Designing a minibinder against the zinc chelation protein SecC

Target, SecC from Alphaproteobacteria: MTQCPCRSGETFDACCGRFLSRAELPETAEQLMRSRYAAFVRRDIAYLKETLWPKFQKTLDTAGLAAWAEQKQWVGLEILKTGAGGPADKLGMVLFVARSLEGGEIREHREYSLFRKKNKRWYYVGAEKDVMLPG

Starting binder, 79 residues: MAEEVKKVLKKLEEGKFKSARSAYFPVMILIAKYANSGDEEIEKGIEDVLKAIDEDDPEGFIKMAIKAFKILEKYEEKQ

Structure prediction before any mutation:
């Protein structure tokens, strides 16, 4: 049984595999975030596009995203904090660190990501850059 | 947080964002941190801001964002 790449401690099929197969929808912003990480690991560009905020889907550079995903060897994910994003919420934030292996060294990508729920579906909106970096 | 709320509120009031739409994301980031406040006035303010964003009403967005951020500023003063 293959462990889920999102490091939840569950098997892939019991965790993010449910969402990547489209058998279920993420109920929380964290579940969506973990599933998008798993999609990056598995090069599932369609899932990444479908879970991007709808207004941004039409202008998404899917070839560029695929190339970026191919360049990364993701080796870890750690959720540091969540803000809102529960089943009843319409907004959620997830602070995480994703780790990649680059040239024999571990590199960390830290991101505080915003998610919105619309029509019972969670979507990725973007990451905080300038105004509200968490400590 | 109080300092970030004040900074964004000042930028909204002075029209110092590049455009109203360029403020959509910074405003959403901040209001998301208060989504579970339990304060009805804050929750309504958040709903009004998100509605203006979804309707792509930049003038209405500025009005609702300023109103919401004044509420947030008062909330932070009590903390």
């Amino acid at each position: 049984m293959t462990q889920c790449p999102c490091r939840s401690g569950e098997t892939f099929d019991a965790c993010c595999g449910r969402f990547l197969s489209r058998a279920e929808l993420p109920e929380t912003a964290e579940q969506l975030m973990r599933s998008r990480y798993a999609a990056f690991v598995r090069r599932d560009i369609a899932y990444l596009k479908e879970t991007l905020w709808p207004k941004f889907q039409k202008t998404l550079d899917t070839a560029g995203l695929a190339a970026w995903a191919e360049q990364k060897q993701w080796v870890g994910l750690e959720i540091l904090k969540t803000g809102a994003g529960g089943p009843a919420d319409k907004l959620g934030m997830v602070l995480f660190v994703a780790r990649s292996l680059e040239g024999g060294e571990i590199r960390e990508h830290r991101e505080y990501s915003l998610f919105r729920k619309k029509n019972k579906r969670w979507y990725y909106v973007g990451a905080e850059k300038d105004v509200m970096l968490p400590g | 947080m109080a300092e970030e709320v004040k900074k964004v509120l000042k930028k909204l009031e002075e029209g110092k964002f590049k455009s109203a739409r360029s403020a959509y994301f910074p405003v959403m980031i901040l209001i998301a941190k208060y989504a579970n406040s339990g304060d009805e006035e804050i929750e309504k303010g958040i709903e009004d801001v998100l509605k203006a964003i979804d309707e792509d009403d930049p003038e209405g967005f500025i009005k609702m964002a300023i109103k919401a951020f004044k509420i947030l500023e008062k909330y932070e003063e009590k903390q």

The site is a surface of target strands, where hydrophobic Leu91, Met93 and Leu114 lie near charged Arg116 and Glu128. Binder helix 2 rests across it, with helix 3 alongside. All structures and effects on binding here are computed rather than measured.

Each step is compared with the working design, the best binder so far. Residues belong to the binder unless marked as the target's.

1. With D54N, is binding tightened or loosened? Prediction: Greatly loosened, by the look of it. Asp54 on helix 3 forms a salt bridge with target Arg116. Asparagine has a similar shape but no charge, and the variant cannot be placed reliably, which suggests that the charge matters.

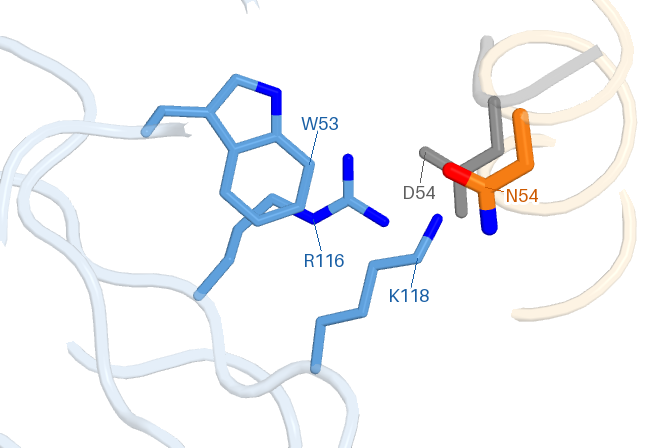
D54N laid onto the earlier pose, with the old side chain gray, the new one orange, and target Trp53, Arg116 and Lys118 blue. Each close-up shows one of several predicted models, with close polar atoms joined by dashes; the discussion ignores those that don't recur across predictions.

2. Up, down, or flat: how does I31T affect binding? Prediction: Down. Ile31 on helix 2 rests against target Leu91. Smaller, polar threonine probably suits that greasy neighbor less well, though its own contacts are uncertain.

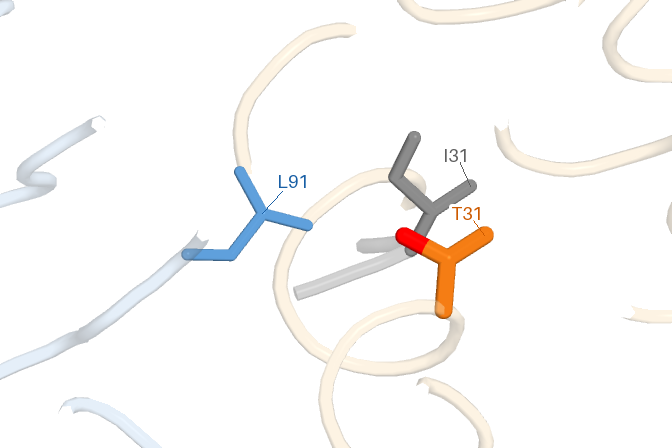
I31T beside target Leu91.

3. Does A32Q improve recognition of the target? Prediction: No, recognition worsens. Ala32 on helix 2 fits against target Leu91 and Met93. With glutamine no dependable arrangement emerges, perhaps because a long polar side chain cannot fit where a methyl group does.

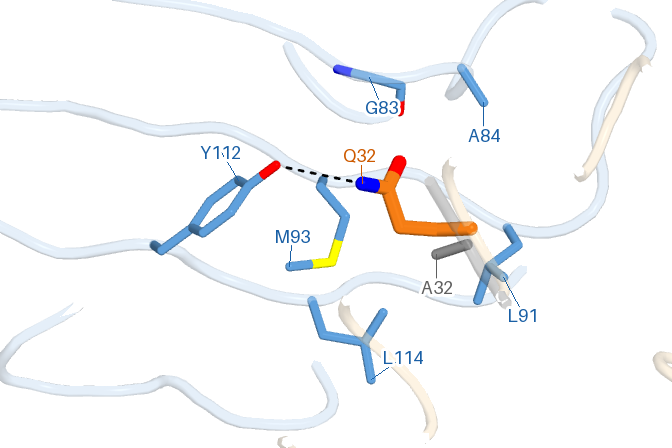
A32Q with target Leu91, Met93 and their neighbors.

4. Would E4A, V8S and I31K together be worth keeping? Prediction: No, binding declines sharply. Glu4 and Val8 on helix 1 have no stable target contacts, while Ile31 meets target Leu91. Lysine may clash with that hydrophobic patch, or serine may weaken the fold, but the uncertain complex cannot separate these effects.

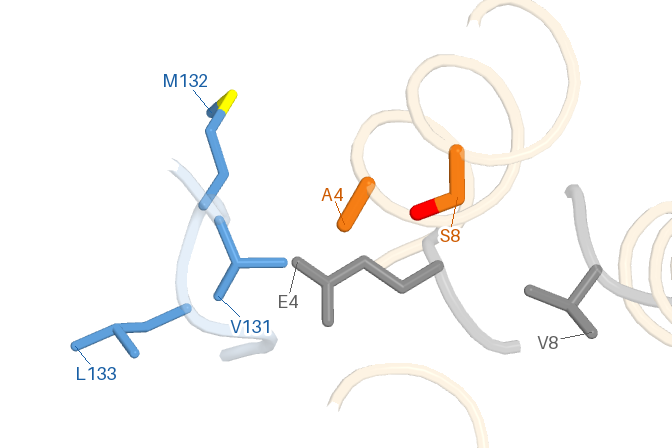
E4A and V8S with target Val131, Met132 and Leu133.

5. Is D56N an improvement on the working design? Prediction: No, a setback. Asp56, in a loop, only grazes target Lys55, yet the variant's placement becomes doubtful. A lost attraction between opposite charges is one possible reason.

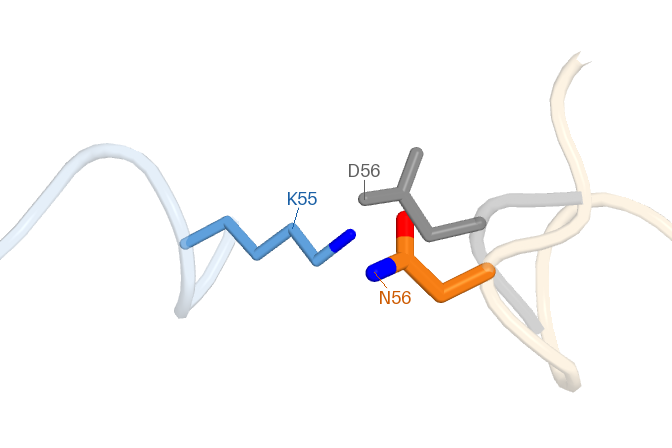
D56N laid onto the earlier pose, near target Lys55.

6. Is binding enhanced by F25D? Prediction: No, diminished. Phe25 on helix 2 covers target Leu114, Val125, Gly126 and Ala127. Aspartate leaves the binder without a clear position, plausibly because burying a charge on this nonpolar stretch is costly.

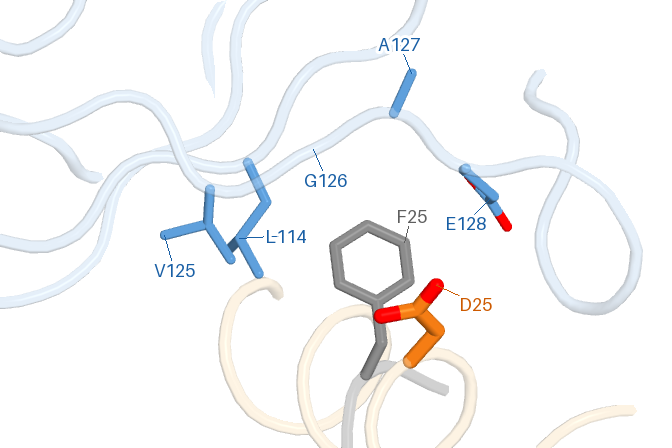
F25D laid onto the earlier pose, near target Leu114 and Val125 through Glu128.

7. With E4M, L30H and D56W, is binding tightened or loosened? Prediction: Loosened, it appears. Glu4 and helix 2's Leu30 make no lasting target contact, and Asp56 just brushes target Lys55. The new contacts are unresolved. Losing Asp56 may contribute, as step 5 suggests, but so may the other substitutions.

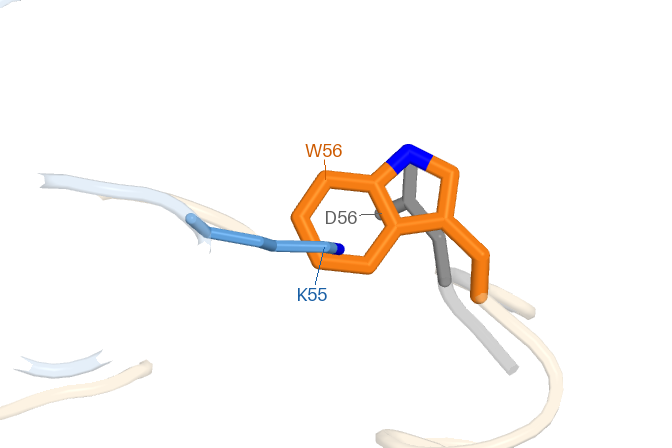
D56W laid onto the earlier pose, near target Lys55.

8. Up, down, or flat: how does F25L affect binding? Prediction: Up. Of the target residues under the old ring, Leu25 keeps steady contact only with Gly126. Elsewhere, Asn36 gains a hydrogen bond to target Asp89, and Ile31 leaves target Leu91. A smaller hydrophobic side chain may let the helix seat better. F25L enters the working design.

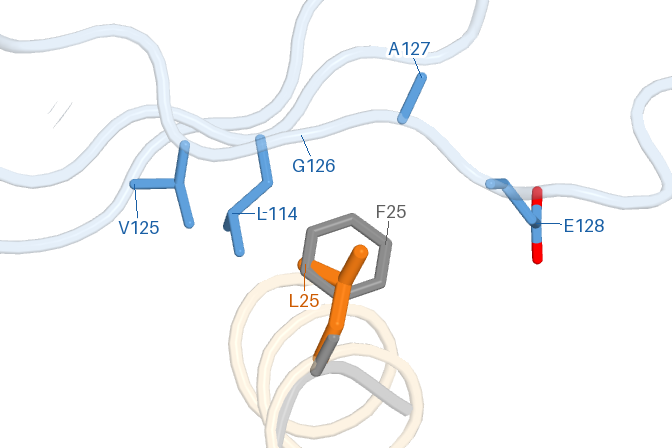
F25L with target Leu114 and Val125 through Glu128.

9. Does L50R improve recognition of the target? Prediction: No, recognition worsens. Leu50 on helix 3 lies against target Leu91 and Arg116. Arginine keeps only the latter contact, bringing two positive charges together, so repulsion is a likely cause. Ile29 gains contact with target Ala127, while Ala32 loses target Leu91.

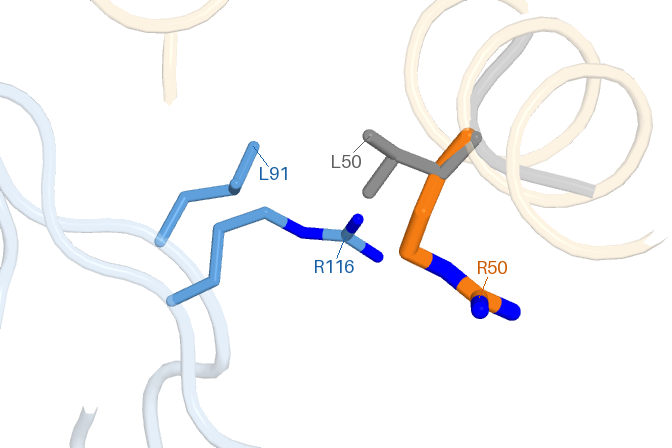
L50R beside target Leu91 and Arg116.

10. Would E73K be worth keeping for binding purposes? Prediction: Not especially; binding barely changes. Position 73 on helix 4 has no regular target contact with either side chain, which probably explains why reversing its charge matters little. Glu73 stays.

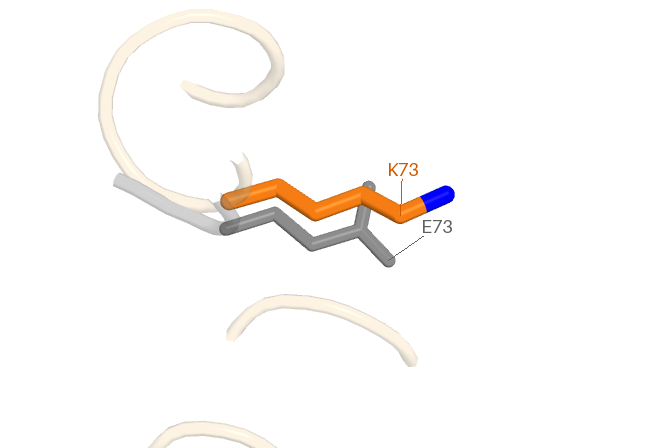
E73K, with no target residue close enough to draw.

11. Is D54S an improvement on the working design? Prediction: No, a large setback. Short, neutral serine cannot replace the salt bridge from Asp54 to target Arg116, and no convincing complex forms in the prediction. As with asparagine, the missing charge seems responsible.

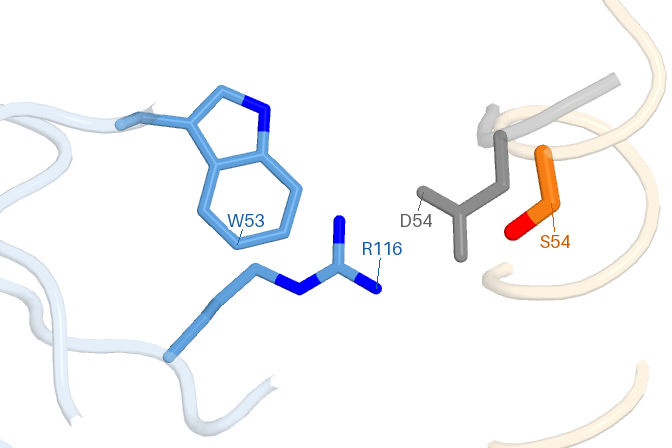
D54S laid onto the earlier pose, near target Trp53 and Arg116.

12. Is binding enhanced by I29L, A32R and K33R together? Prediction: No, greatly diminished. On helix 2, Ile29 contacts target Met93, Leu114 and Glu128, Ala32 meets target Leu91 and Met93, and Lys33 touches target Tyr112. The variant has no trustworthy placement. Crowding at position 32 would fit step 3, but that substitution is not isolated here.

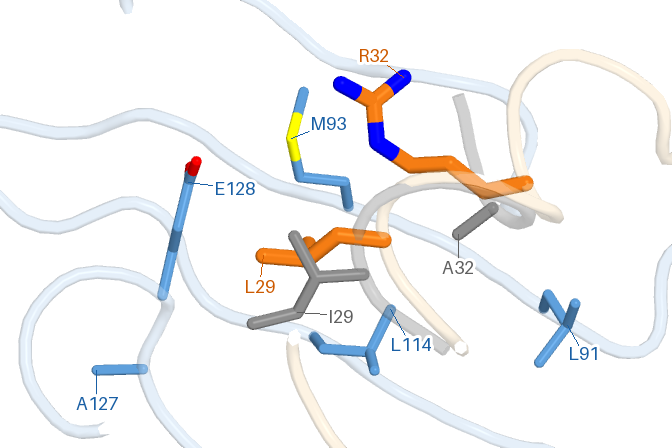
A32R and I29L with target Leu91, Met93, Leu114, Ala127 and Glu128.

13. With D54E, is binding tightened or loosened? Prediction: Much loosened, by the look of it. Glutamate preserves the charge that Asp54 offers target Arg116, yet the binder's position becomes uncertain. Since glutamate is one carbon longer, the salt bridge apparently depends on reach as well as charge.

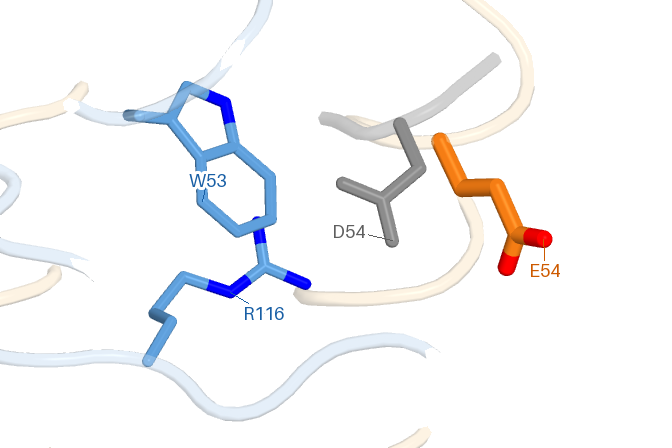
D54E laid onto the earlier pose, near target Trp53 and Arg116.

14. Up, down, or flat: how does K33E affect binding? Prediction: Up. Lys33 leans on target Tyr112, whereas Glu33 forms a salt bridge with target Lys81, a neighbor likely to disfavor another positive charge. The binder shifts: Glu4 reaches target Met132, Leu25 adds target Ala127 and Glu128, and Ile29 leaves target Met93. K33E is carried forward.

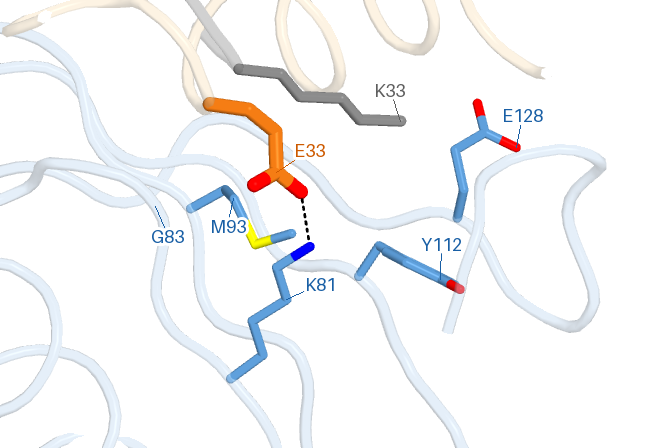
K33E with target Lys81, Met93, Tyr112 and Glu128.

15. Does P26H improve recognition of the target? Prediction: No, recognition worsens greatly. Pro26 on helix 2 skims target Glu128, while histidine presses against target Glu128 and Val131. The binder moves and gains contacts, including a salt bridge from Asp54 to target Lys118. However, Glu33 loses its bridge to target Lys81 and Leu25 leaves target Leu114, losses that may outweigh the gains.

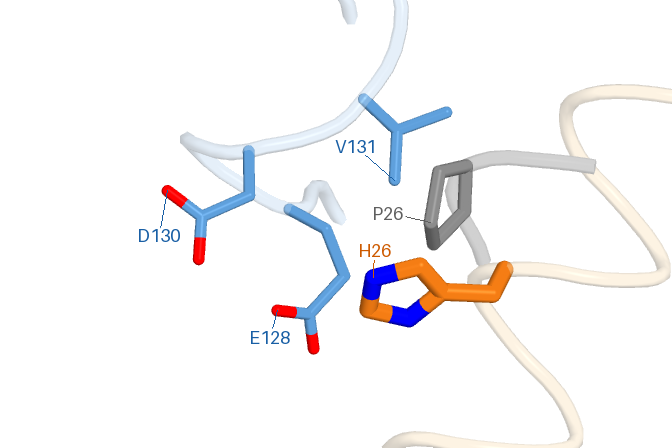
P26H beside target Glu128, Asp130 and Val131.

16. Would N36K be worth keeping? Prediction: No, binding declines steeply. Asn36, in a loop, touches target Ala84 and hydrogen-bonds to target Asp89. Lysine still touches both, but loses the bond and forms no salt bridge. Ala32 also parts from target Gly92, and Ala35 from target Leu91, so the longer side chain may disturb nearby packing.

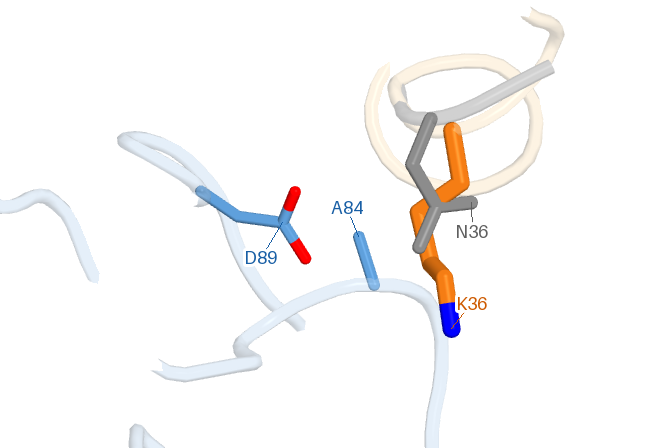
N36K beside target Ala84 and Asp89.

17. Are E4A, I31L and E33Q together an improvement on the working design? Prediction: Yes, an improvement. Gln33 replaces the salt bridge to target Lys81 with a hydrogen bond and also lies against target Met93. Position 4 now only grazes target Met132, as position 31 does target Leu91. A negative charge at 33 seems dispensable, though no single substitution can take the credit. All three are kept.

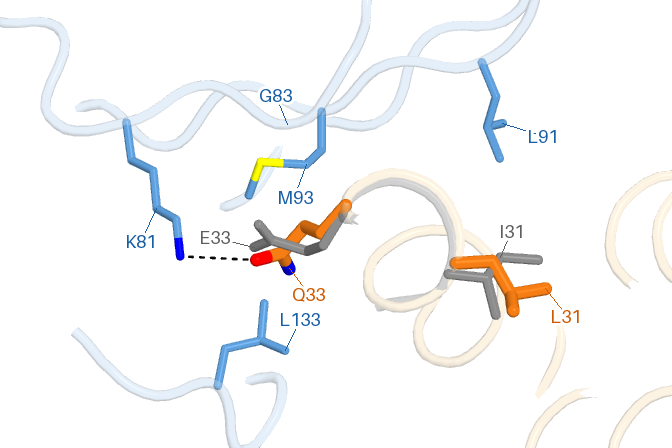
E33Q and I31L with target Lys81, Gly83, Leu91, Met93 and Leu133.

18. Is binding enhanced by K11M, L25R and P26Y together? Prediction: No, diminished. Position 11 on helix 1 loses a faint contact with target Met132. Arg25 keeps most of leucine's packing, adding a salt bridge to target Glu128 and a hydrogen bond to the backbone of target Ala127. Tyr26 rests on target Val131 and bonds to the backbone of target Met132. These contacts do not explain the decline.

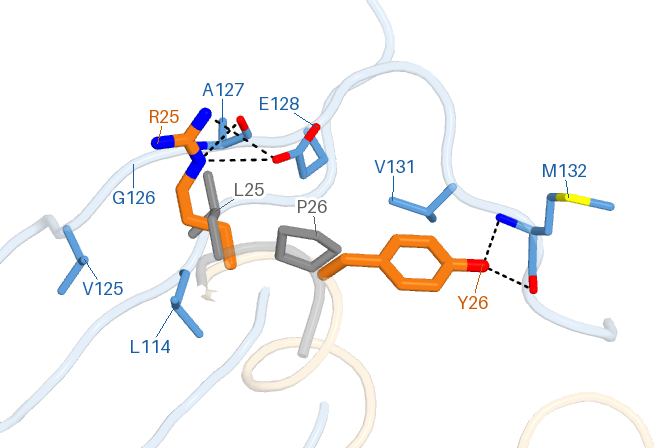
L25R and P26Y with target Leu114, Ala127, Glu128, Val131 and Met132.

19. With A4M, K11S and Q33M, is binding tightened or loosened? Prediction: Seemingly neither. Met4 makes fuller contact than alanine, against target Val131 and Met132, while Ser11 loses lysine's light touch on the latter. Met33 stays against target Met93 but cannot hydrogen-bond to target Lys81, and Asn36 loses its bond to target Asp89. Added packing may offset the lost bonds. The working design is unchanged.

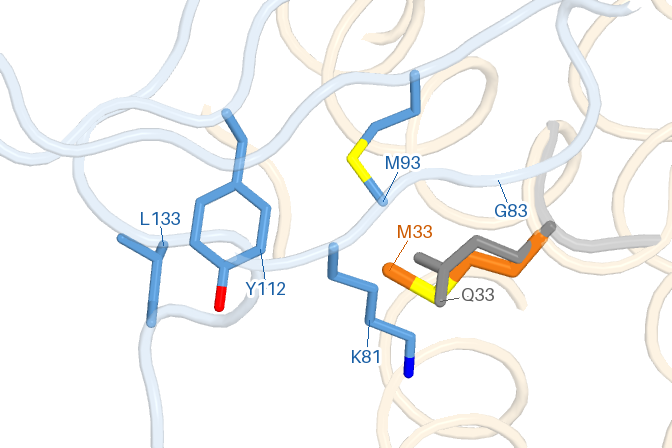
Q33M with target Lys81, Met93 and their neighbors.

The best design comes from step 17. It carries E4A, F25L, I31L and K33Q relative to the start and is predicted to bind far better, with a confidently modelled interface.

Final binder: MAEAVKKVLKKLEEGKFKSARSAYLPVMILLAQYANSGDEEIEKGIEDVLKAIDEDDPEGFIKMAIKAFKILEKYEEKQ

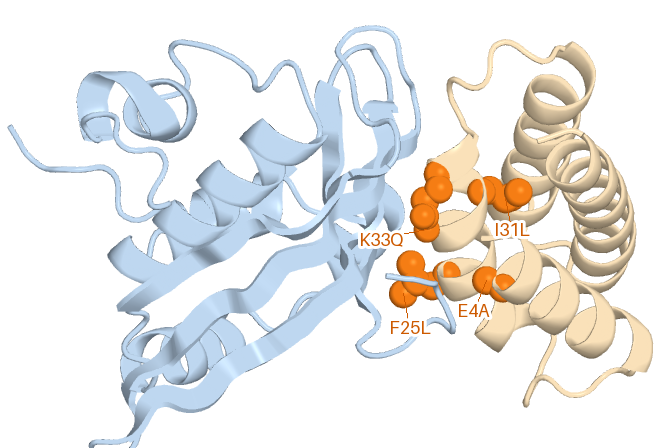
The final complex, with the target pale blue, the binder pale orange, and side chains that differ from the start as orange spheres.

The predictions favor a compact hydrophobic face on helix 2. Leu25, Met28 and Ile29 gather around target Leu114, and small Ala32 fits against target Leu91, Gly92 and Met93. Leucine suits position 25 better than phenylalanine does. Around this face, they favor aspartate specifically at 54 for target Arg116, leucine at 50, asparagine at 36 near target Asp89, and glutamine or glutamate at 33 facing target Lys81.

They argue against aspartate at 25, bulky rings in place of Pro26, polar residues at 31, long side chains at 32, positive charges at 36 or 50, and replacing Asp56, although some of this evidence comes from combined substitutions. Extra contacts alone do not ensure better predicted binding.